Our target is Immunity protein 53, from Flavobacteriales.

Target sequence: MEIIDWIQDWFKGNCDGEWEQREAIQITTSDNPGWELEIDVSNTSLAMITIPWILNENSKDDWYGVKIENQRFSASGDAGKLKFLLGLFRETVEKIEGMDA

Starting nanobody, numbered sequentially along the chain: DVQLVESGGGLVQPGGSLRLSCAASGFTFSDYDVGWFRQAPGKEREFIGAIDNGPIFPFYAVSEWGRFTISRDNSKNTLYLQMNSLRPEDTAVYYCAARQGGGTPGRKRFDYWGQGTLVTVSS

Predicted starting complex, target first:
Amino acid sequence: MEIIDWIQDWFKGNCDGEWEQREAIQITTSDNPGWELEIDVSNTSLAMITIPWILNENSKDDWYGVKIENQRFSASGDAGKLKFLLGLFRETVEKIEGMDA
Amino acid sequence: DVQLVESGGGLVQPGGSLRLSCAASGFTFSDYDVGWFRQAPGKEREFIGAIDNGPIFPFYAVSEWGRFTISRDNSKNTLYLQMNSLRPEDTAVYYCAARQGGGTPGRKRFDYWGQGTLVTVSS
């Protein structure tokens, strides 16, 4: 499944009448330049998970970072990383849902 | 044959620390997600944390609040759990678990389990 289709399906599946009214997914640019992805995961299985801040930097033009804290998924990356950051969110969701025994 | 063997459990005083180890064999360790679970008497098995083999980052259950640290050493096929500031409620059997990493997106259960190592925190 293409990543845009996946995120749309995930968003639709999380709508409950309240969660989506609080800016649940935000994609913004940064002055590095780069992308910032912020997702409210309070109404998801990720709400019970933390990820410490992790920066993966190969160069000033090839980097990304991720954390989950306070029931928010936060990811940043260089200007070429938008699709990658969405993919990172997908992988994280699928890892955590896969643990539901 | 896949094997996971936990060690390092024992009796410790409240406020103390323990480091658990999990020796893995019978599979390509670096291709697997590996993690720790625990089960206290009369309770359901509880997730502690895991390290993914993909975009490698640890993830933890919120309830641990920074007291526990997971690390892996692929050269030694070993997963570690460092536990600090131990409390009586941490008393449980601690299990190492593994699941195949990578591949097609989808739900993945932990398929391989060790026998467990008992940690007792006595006041």
């Amino acid at each position: 499944m293409e990543i845009i289709d996946w995120i749309q399906d995930w968003f639709k599946g999380n709508c409950d009448g309240e969660w989506e009214q609080r800016e649940a997914i935000q994609i913004t640019t940064s002055d590095n330049p780069g992308w910032e992805l912020e997702i409210d995961v309070s109404n998801t299985s990720l709400a019970m998970i933390t990820i410490p801040w992790i920066l993966n930097e190969n160069s000033k033009d090839d980097w990304y970072g991720v954390k989950i804290e306070n029931q928010r998924f936060s990811a940043s990356g260089d200007a070429g990383k938008l699709k990658f950051l969405l993919g990172l969110f997908r992988e994280t969701v699928e890892k955590i849902e896969g643990m539901d025994a | 044959d896949v094997q996971l063997v936990e060690s390092g459990g024992g009796l410790v005083q409240p406020g103390g620390s323990l480091r658990l180890s999990c020796a893995a064999s019978g599979f390509t360790f670096s291709d697997y997600d590996v993690g720790w679970f625990r089960q206290a008497p009369g309770k359901e098995r509880e997730f502690i944390g895991a390290i993914d083999n993909g975009p490698i980052f640890p993830f933890y259950a919120v309830s641990e609040w920074g007291r526990f640290t997971i690390s892996r050493d692929n050269s030694k096929n070993t997963l570690y759990l460092q536990m600090n500031s131990l409390r009586p409620e941490d008393t449980a059997v601690y299990y190492c678990a593994a699941r195949q990493g990578g591949g097609t997106p989808g739900r993945k259960r932990f398929d391989y389990w060790g026998q467990g190592t008992l940690v007792t925190v006595s006041s």

Every structure and outcome here comes from prediction rather than measurement.

## Step 1: positions 57 and 105

We begin with two binder mutations, F to M at position 57 and P to G at position 105. Against the starting design, the variant ranks higher for predicted binding. In CDR2, F57 lies against target I51 and I54, while the more flexible methionine keeps only I51. Position 105, in CDR3, has no lasting contact either way. The contacts don't explain the gain, and we can't credit either mutation alone. Both enter the reference, the best design so far, on which we build.

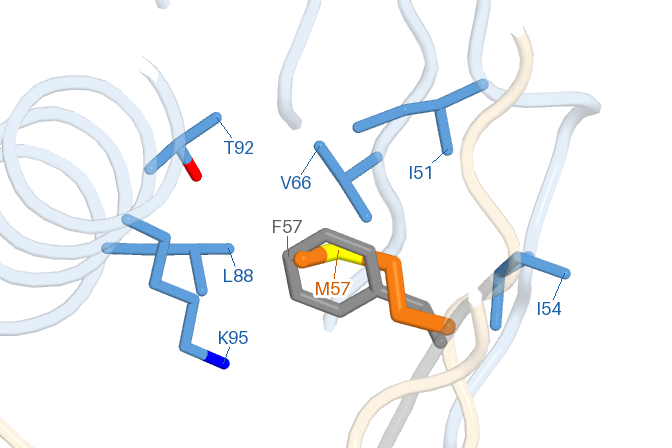
F to M at position 57 near target I51, I54 and V66, with the old side chain gray, the new one orange and target residues blue. The close-ups each come from a single predicted structure, whose polar contacts are dashed; the description keeps to bonds found in a majority of the models.

## Step 2: positions 99 and 100

In CDR3, we try R to Q at position 99 and Q to D at position 100. Per the model, binding moves sharply downward. Binder R99 hydrogen-bonds to the backbone of target K95, which glutamine only grazes. Position 100 makes no stable contact before or after.

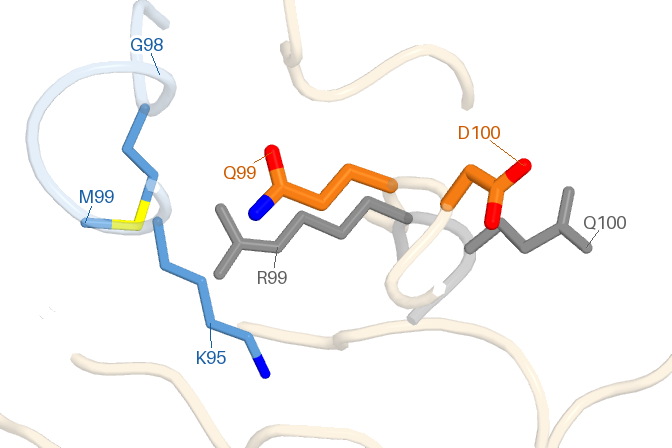
R to Q at position 99 and Q to D at position 100, with target K95, G98 and M99.

## Step 3: position 99

With R to Q at position 99 alone, the nanobody is predicted to bind far worse. The hydrogen bond to target K95 disappears again, so this mutation suffices for a large loss. Glutamine is probably too short to replace arginine here.

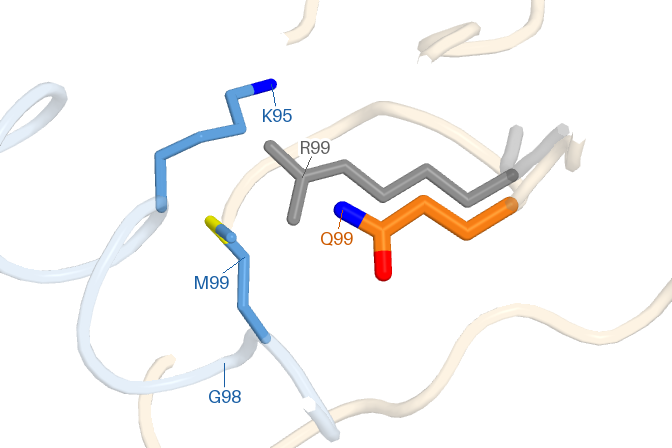
R to Q at position 99, with target K95, G98 and M99.

## Step 4: position 34

Next is V to M at position 34, in CDR1. Estimated affinity stays close to that of the reference. Neither side chain engages the target steadily, which may explain the indifference. We keep valine.

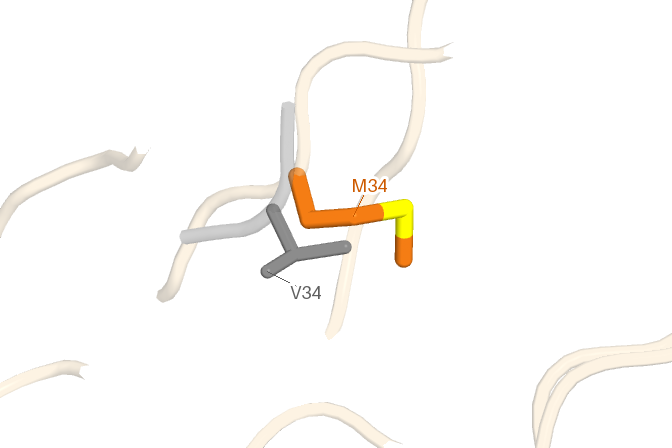
V to M at position 34, with no target residue close enough to draw.

## Step 5: position 58

Now take P to Y at position 58, in CDR2. Benchmarked against the reference, it ranks higher for predicted binding. Both residues rest against target P52 and I54, but their neighbours change partners. Binder P55 gains a backbone hydrogen bond to target Y64 and contact with L88, while binder I56 replaces M57 against target I51. Removing a rigid proline may let the loop settle differently. We carry Y58 forward.

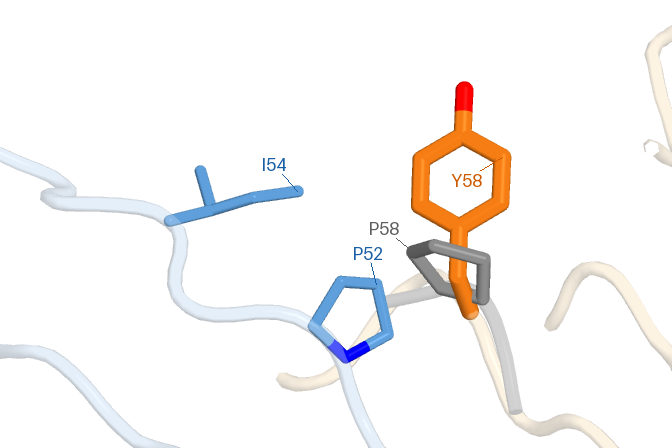
P to Y at position 58, beside target P52 and I54.

## Step 6: position 99

On this new reference, we repeat R to Q at position 99. Modelled binding falls steeply. Arginine both leans on target K95 and bonds to its backbone, and glutamine does neither.

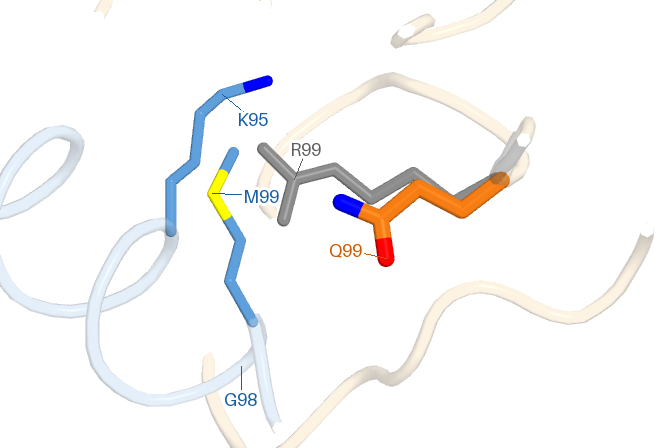
R to Q at position 99, near target K95, G98 and M99.

## Step 7: position 101

As for G to A at position 101, in CDR3, the nanobody is expected to bind worse. Neither residue holds a target contact, yet binder Y58 loses target I54, and binder R109 loses target A101. Perhaps glycine permits a loop shape that alanine strains.

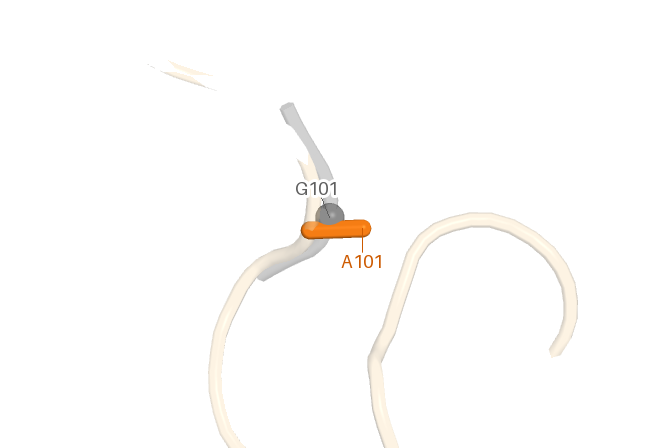
G to A at position 101, with no target residue in drawing range.

## Step 8: positions 59 and 105

Here we pair F to Q at position 59 with G to Y at position 105. Estimated affinity is far below that of the reference. Binder F59, in CDR2, sits against hydrophobic target I51 and I96, while G105 just brushes target E94. The variant can't be placed reliably, so its contacts are unknown. Losing the ring is a plausible cause, but either mutation could contribute.

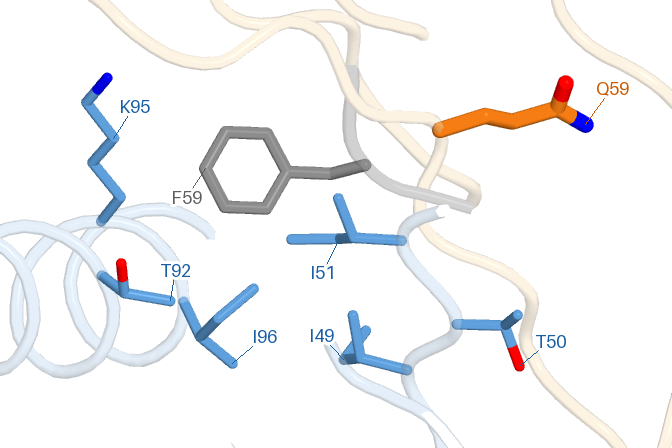
F to Q at position 59, among target I49, I51, K95 and I96.

## Step 9: position 56

Consider I to M at position 56, in CDR2. The variant ranks below the reference for predicted binding. Isoleucine nestles against target I51, V66 and L88, whereas methionine only skims target I54. Binder P55 also loses its hydrogen bond to target Y64. Both side chains are hydrophobic, so the branched shape seems to matter.

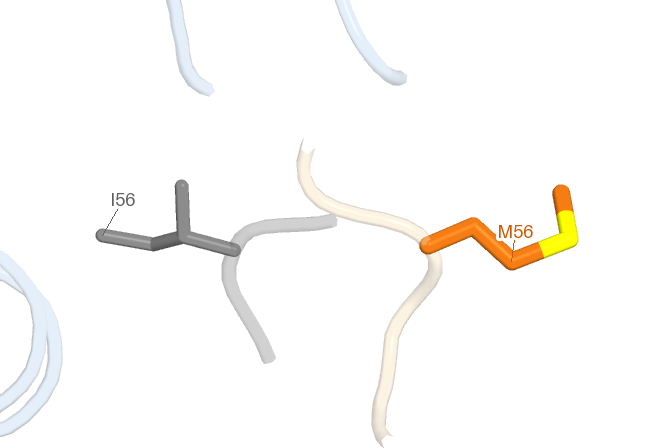
I to M at position 56, with the old binder laid onto the new pose and no target residue near enough to draw.

## Step 10: position 108

After K to R at position 108, in CDR3, modelled binding moves neither up nor down. Lysine lightly touches target E94, K95, G98 and M99, and arginine settles against G98. Keeping a long, positive side chain may make the exchange neutral. K108 stays.

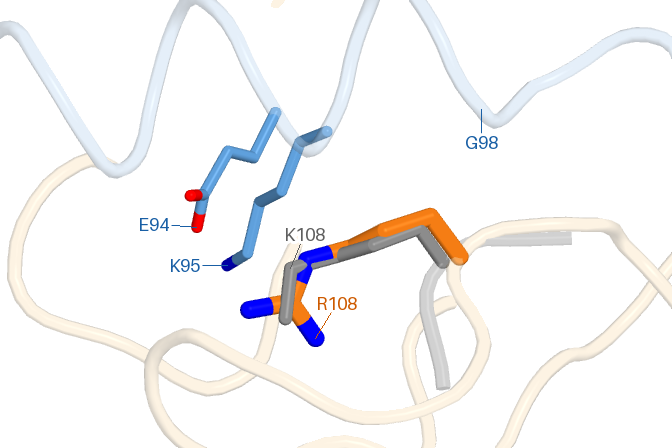
K to R at position 108, beside target E94, K95 and G98.

## Step 11: position 54

With G to T at position 54, in CDR2, the nanobody is predicted to bind better. Glycine has no regular partner, and threonine merely grazes target K95, so the benefit is probably indirect. Binder K108 gains a salt bridge to target E91, and binder M57 and F59 reach target V66 and I49, respectively, although binder P55 and I56 give up contacts. T54 joins the reference.

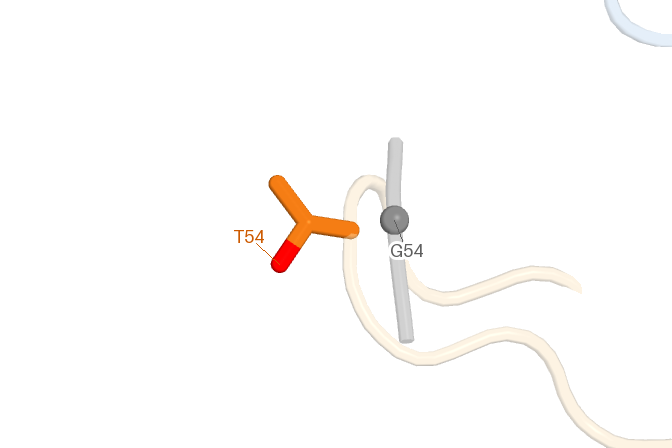
G to T at position 54, with no target residue close enough to show.

## Step 12: positions 58 and 110

Next come Y to E at position 58 and F to L at position 110, in CDR3. Estimated affinity is much lower than that of the reference. Glutamate rests on target P52, which tyrosine now only brushes, and position 110 stays marginal beside target G98 and M99. Binder D33 gains a salt bridge to target K95, but binder K108 loses its bridge to E91, and binder F59 leaves target M99. We can't divide the cost between the mutations.

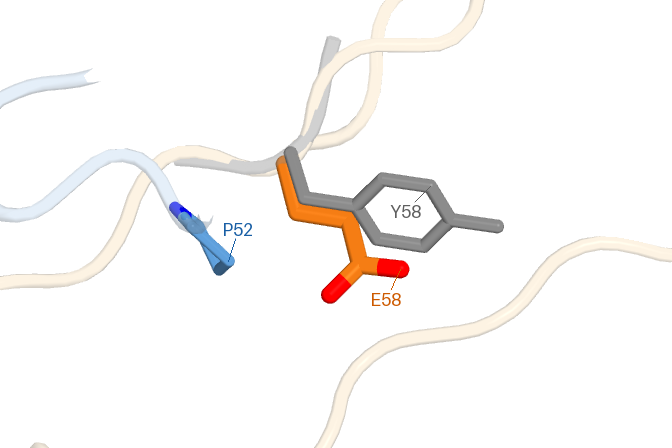
Y to E at position 58, beside target P52.

## Step 13: position 106

We turn to G to R at position 106, in CDR3. The variant ranks far lower for predicted binding. Glycine's backbone hydrogen bond to target E94 vanishes, as do binder K108's backbone bond to E94 and salt bridge to target E91. Arginine might look suited to these glutamates, but the loop apparently needs glycine's small size or flexibility.

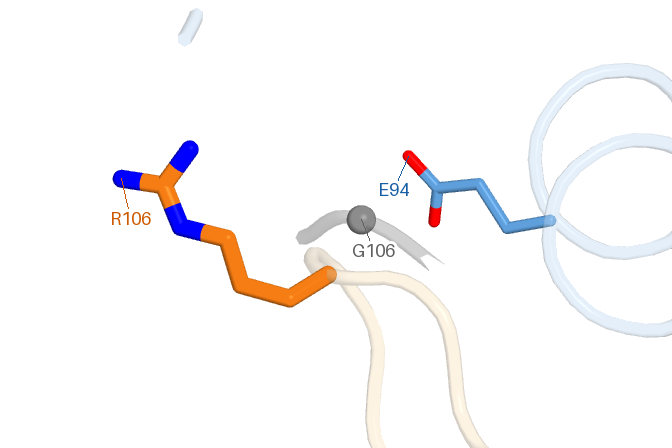
G to R at position 106, beside target E94.

## Step 14: position 59

After F to N at position 59, computed binding drops a long way. In the reference, the ring touches target I49, I51, K95, I96 and M99. With asparagine, the model finds no trustworthy arrangement of the complex. A polar amide, like the earlier glutamine, probably cannot cover this largely hydrophobic patch.

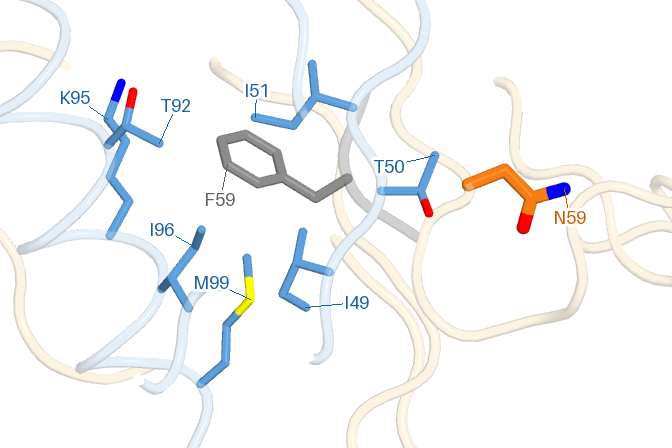
F to N at position 59, with the variant laid onto the earlier pose near target I49, I51, I96 and M99.

## Step 15: positions 58 and 99

Combine Y to E at position 58 with R to Q at position 99, and the nanobody is expected to bind far worse. Position 58 keeps its faint contact with target T50, I51 and P52, while position 99 loses its hydrogen bond to target K95. That loss is familiar, though both mutations may matter.

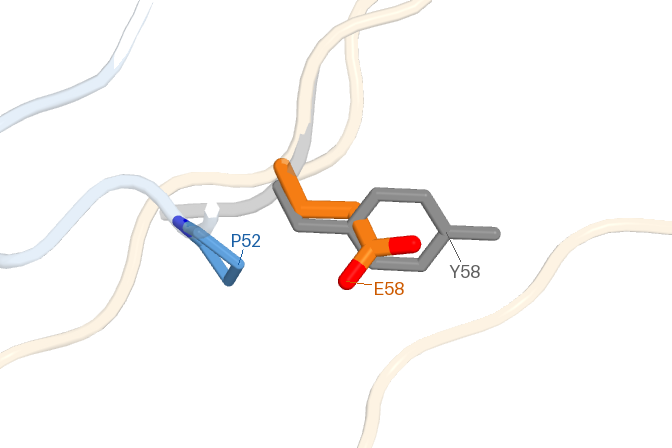
Y to E at position 58, near target P52.

## Step 16: position 99

Now we isolate R to Q at position 99 on this reference. Estimated affinity is lower, though the drop is smaller than before. The bond to target K95 goes again, and binder F59 loses target I49 and M99. New contacts, such as binder F110 against target M99, may cushion the loss.

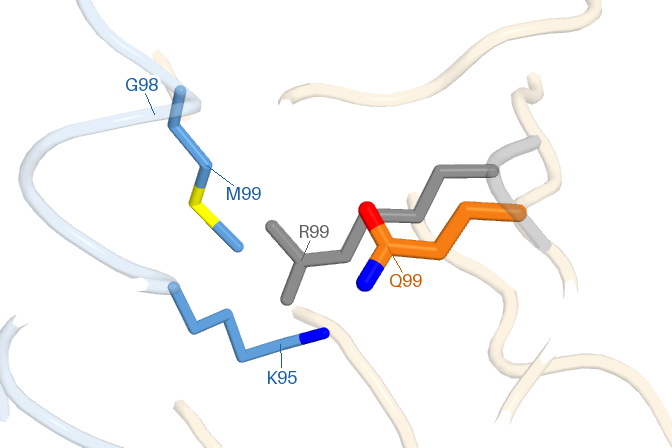
R to Q at position 99, alongside target K95, G98 and M99.

## Step 17: position 57

Take M to T at position 57. Against the reference, it ranks much lower for predicted binding. Methionine reaches target V66, while threonine only skims target I54. Binder G106 and K108 also lose their bonds to target E94. A short, polar side chain may seat CDR2 differently and disturb CDR3 in turn.

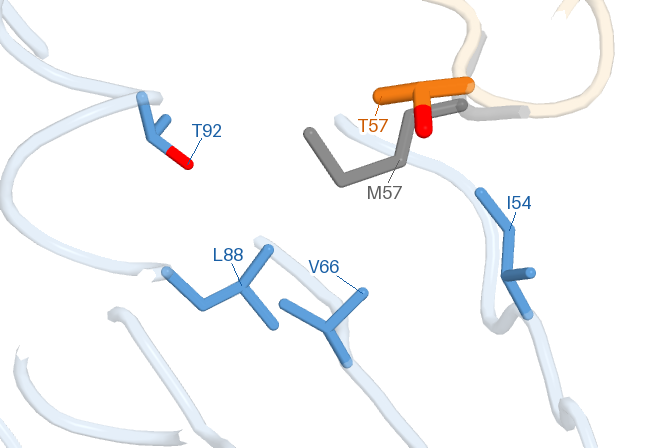
M to T at position 57, with target I54, V66, L88 and T92.

## Step 18: position 58

With Y to E at position 58 alone, modelled binding moves downward. Glutamate meets target P52 more firmly than tyrosine does, but binder F59 loses target K95, and binder K108 loses target E94. A charge may be unwelcome beside this nonpolar surface. Both pairs containing E58 show larger losses, suggesting that their other mutations add a cost.

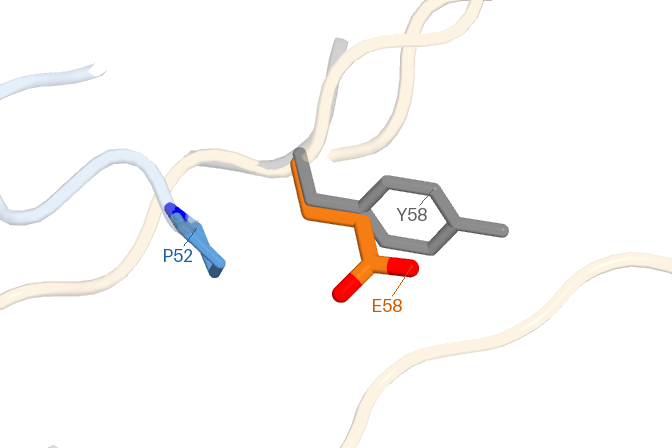
Y to E at position 58, next to target P52.

## What this target wants

The best design comes from step 11 and ranks far above the start for predicted binding. It carries G to T at position 54, F to M at position 57, P to Y at position 58 and P to G at position 105.

Final sequence: DVQLVESGGGLVQPGGSLRLSCAASGFTFSDYDVGWFRQAPGKEREFIGAIDNTPIMYFYAVSEWGRFTISRDNSKNTLYLQMNSLRPEDTAVYYCAARQGGGTGGRKRFDYWGQGTLVTVSS

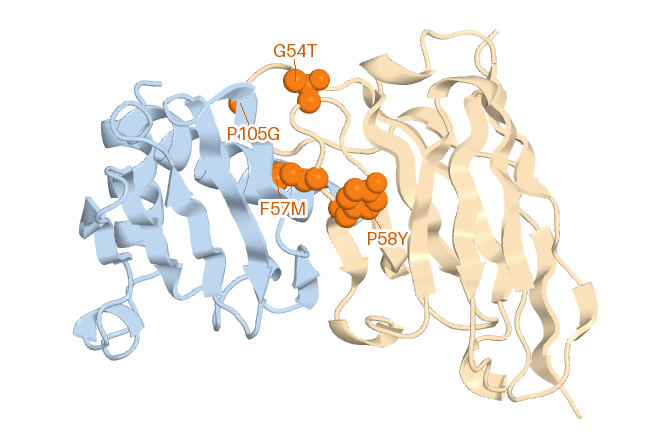
The whole final complex, with the target pale blue, the binder pale orange and side chains that differ from the start as orange spheres.

The interface is confidently modelled, and the predictions favor a hydrophobic centre. Binder F59 covers target I49, I51, I96 and M99, supported by framework F37 and F47, while binder M57 reaches target V66. Alongside, binder Y60 and V62 pair their backbones with target T50 and M48, and binder W65 lies against target T50 and P52. These framework positions remain untested.

Around that centre, the predictions favor charged side chains facing the target's helix: binder D52 and R99 at target K95, and binder K108 at target E91 and E94. They also favor threonine at binder position 54, branched isoleucine at 56, tyrosine at 58, and glycine at 101 and 106. They argue against polar replacements at 57 or 59, a negative charge at 58, glutamine at 99, and bulk at 106, even when its charge looks complementary.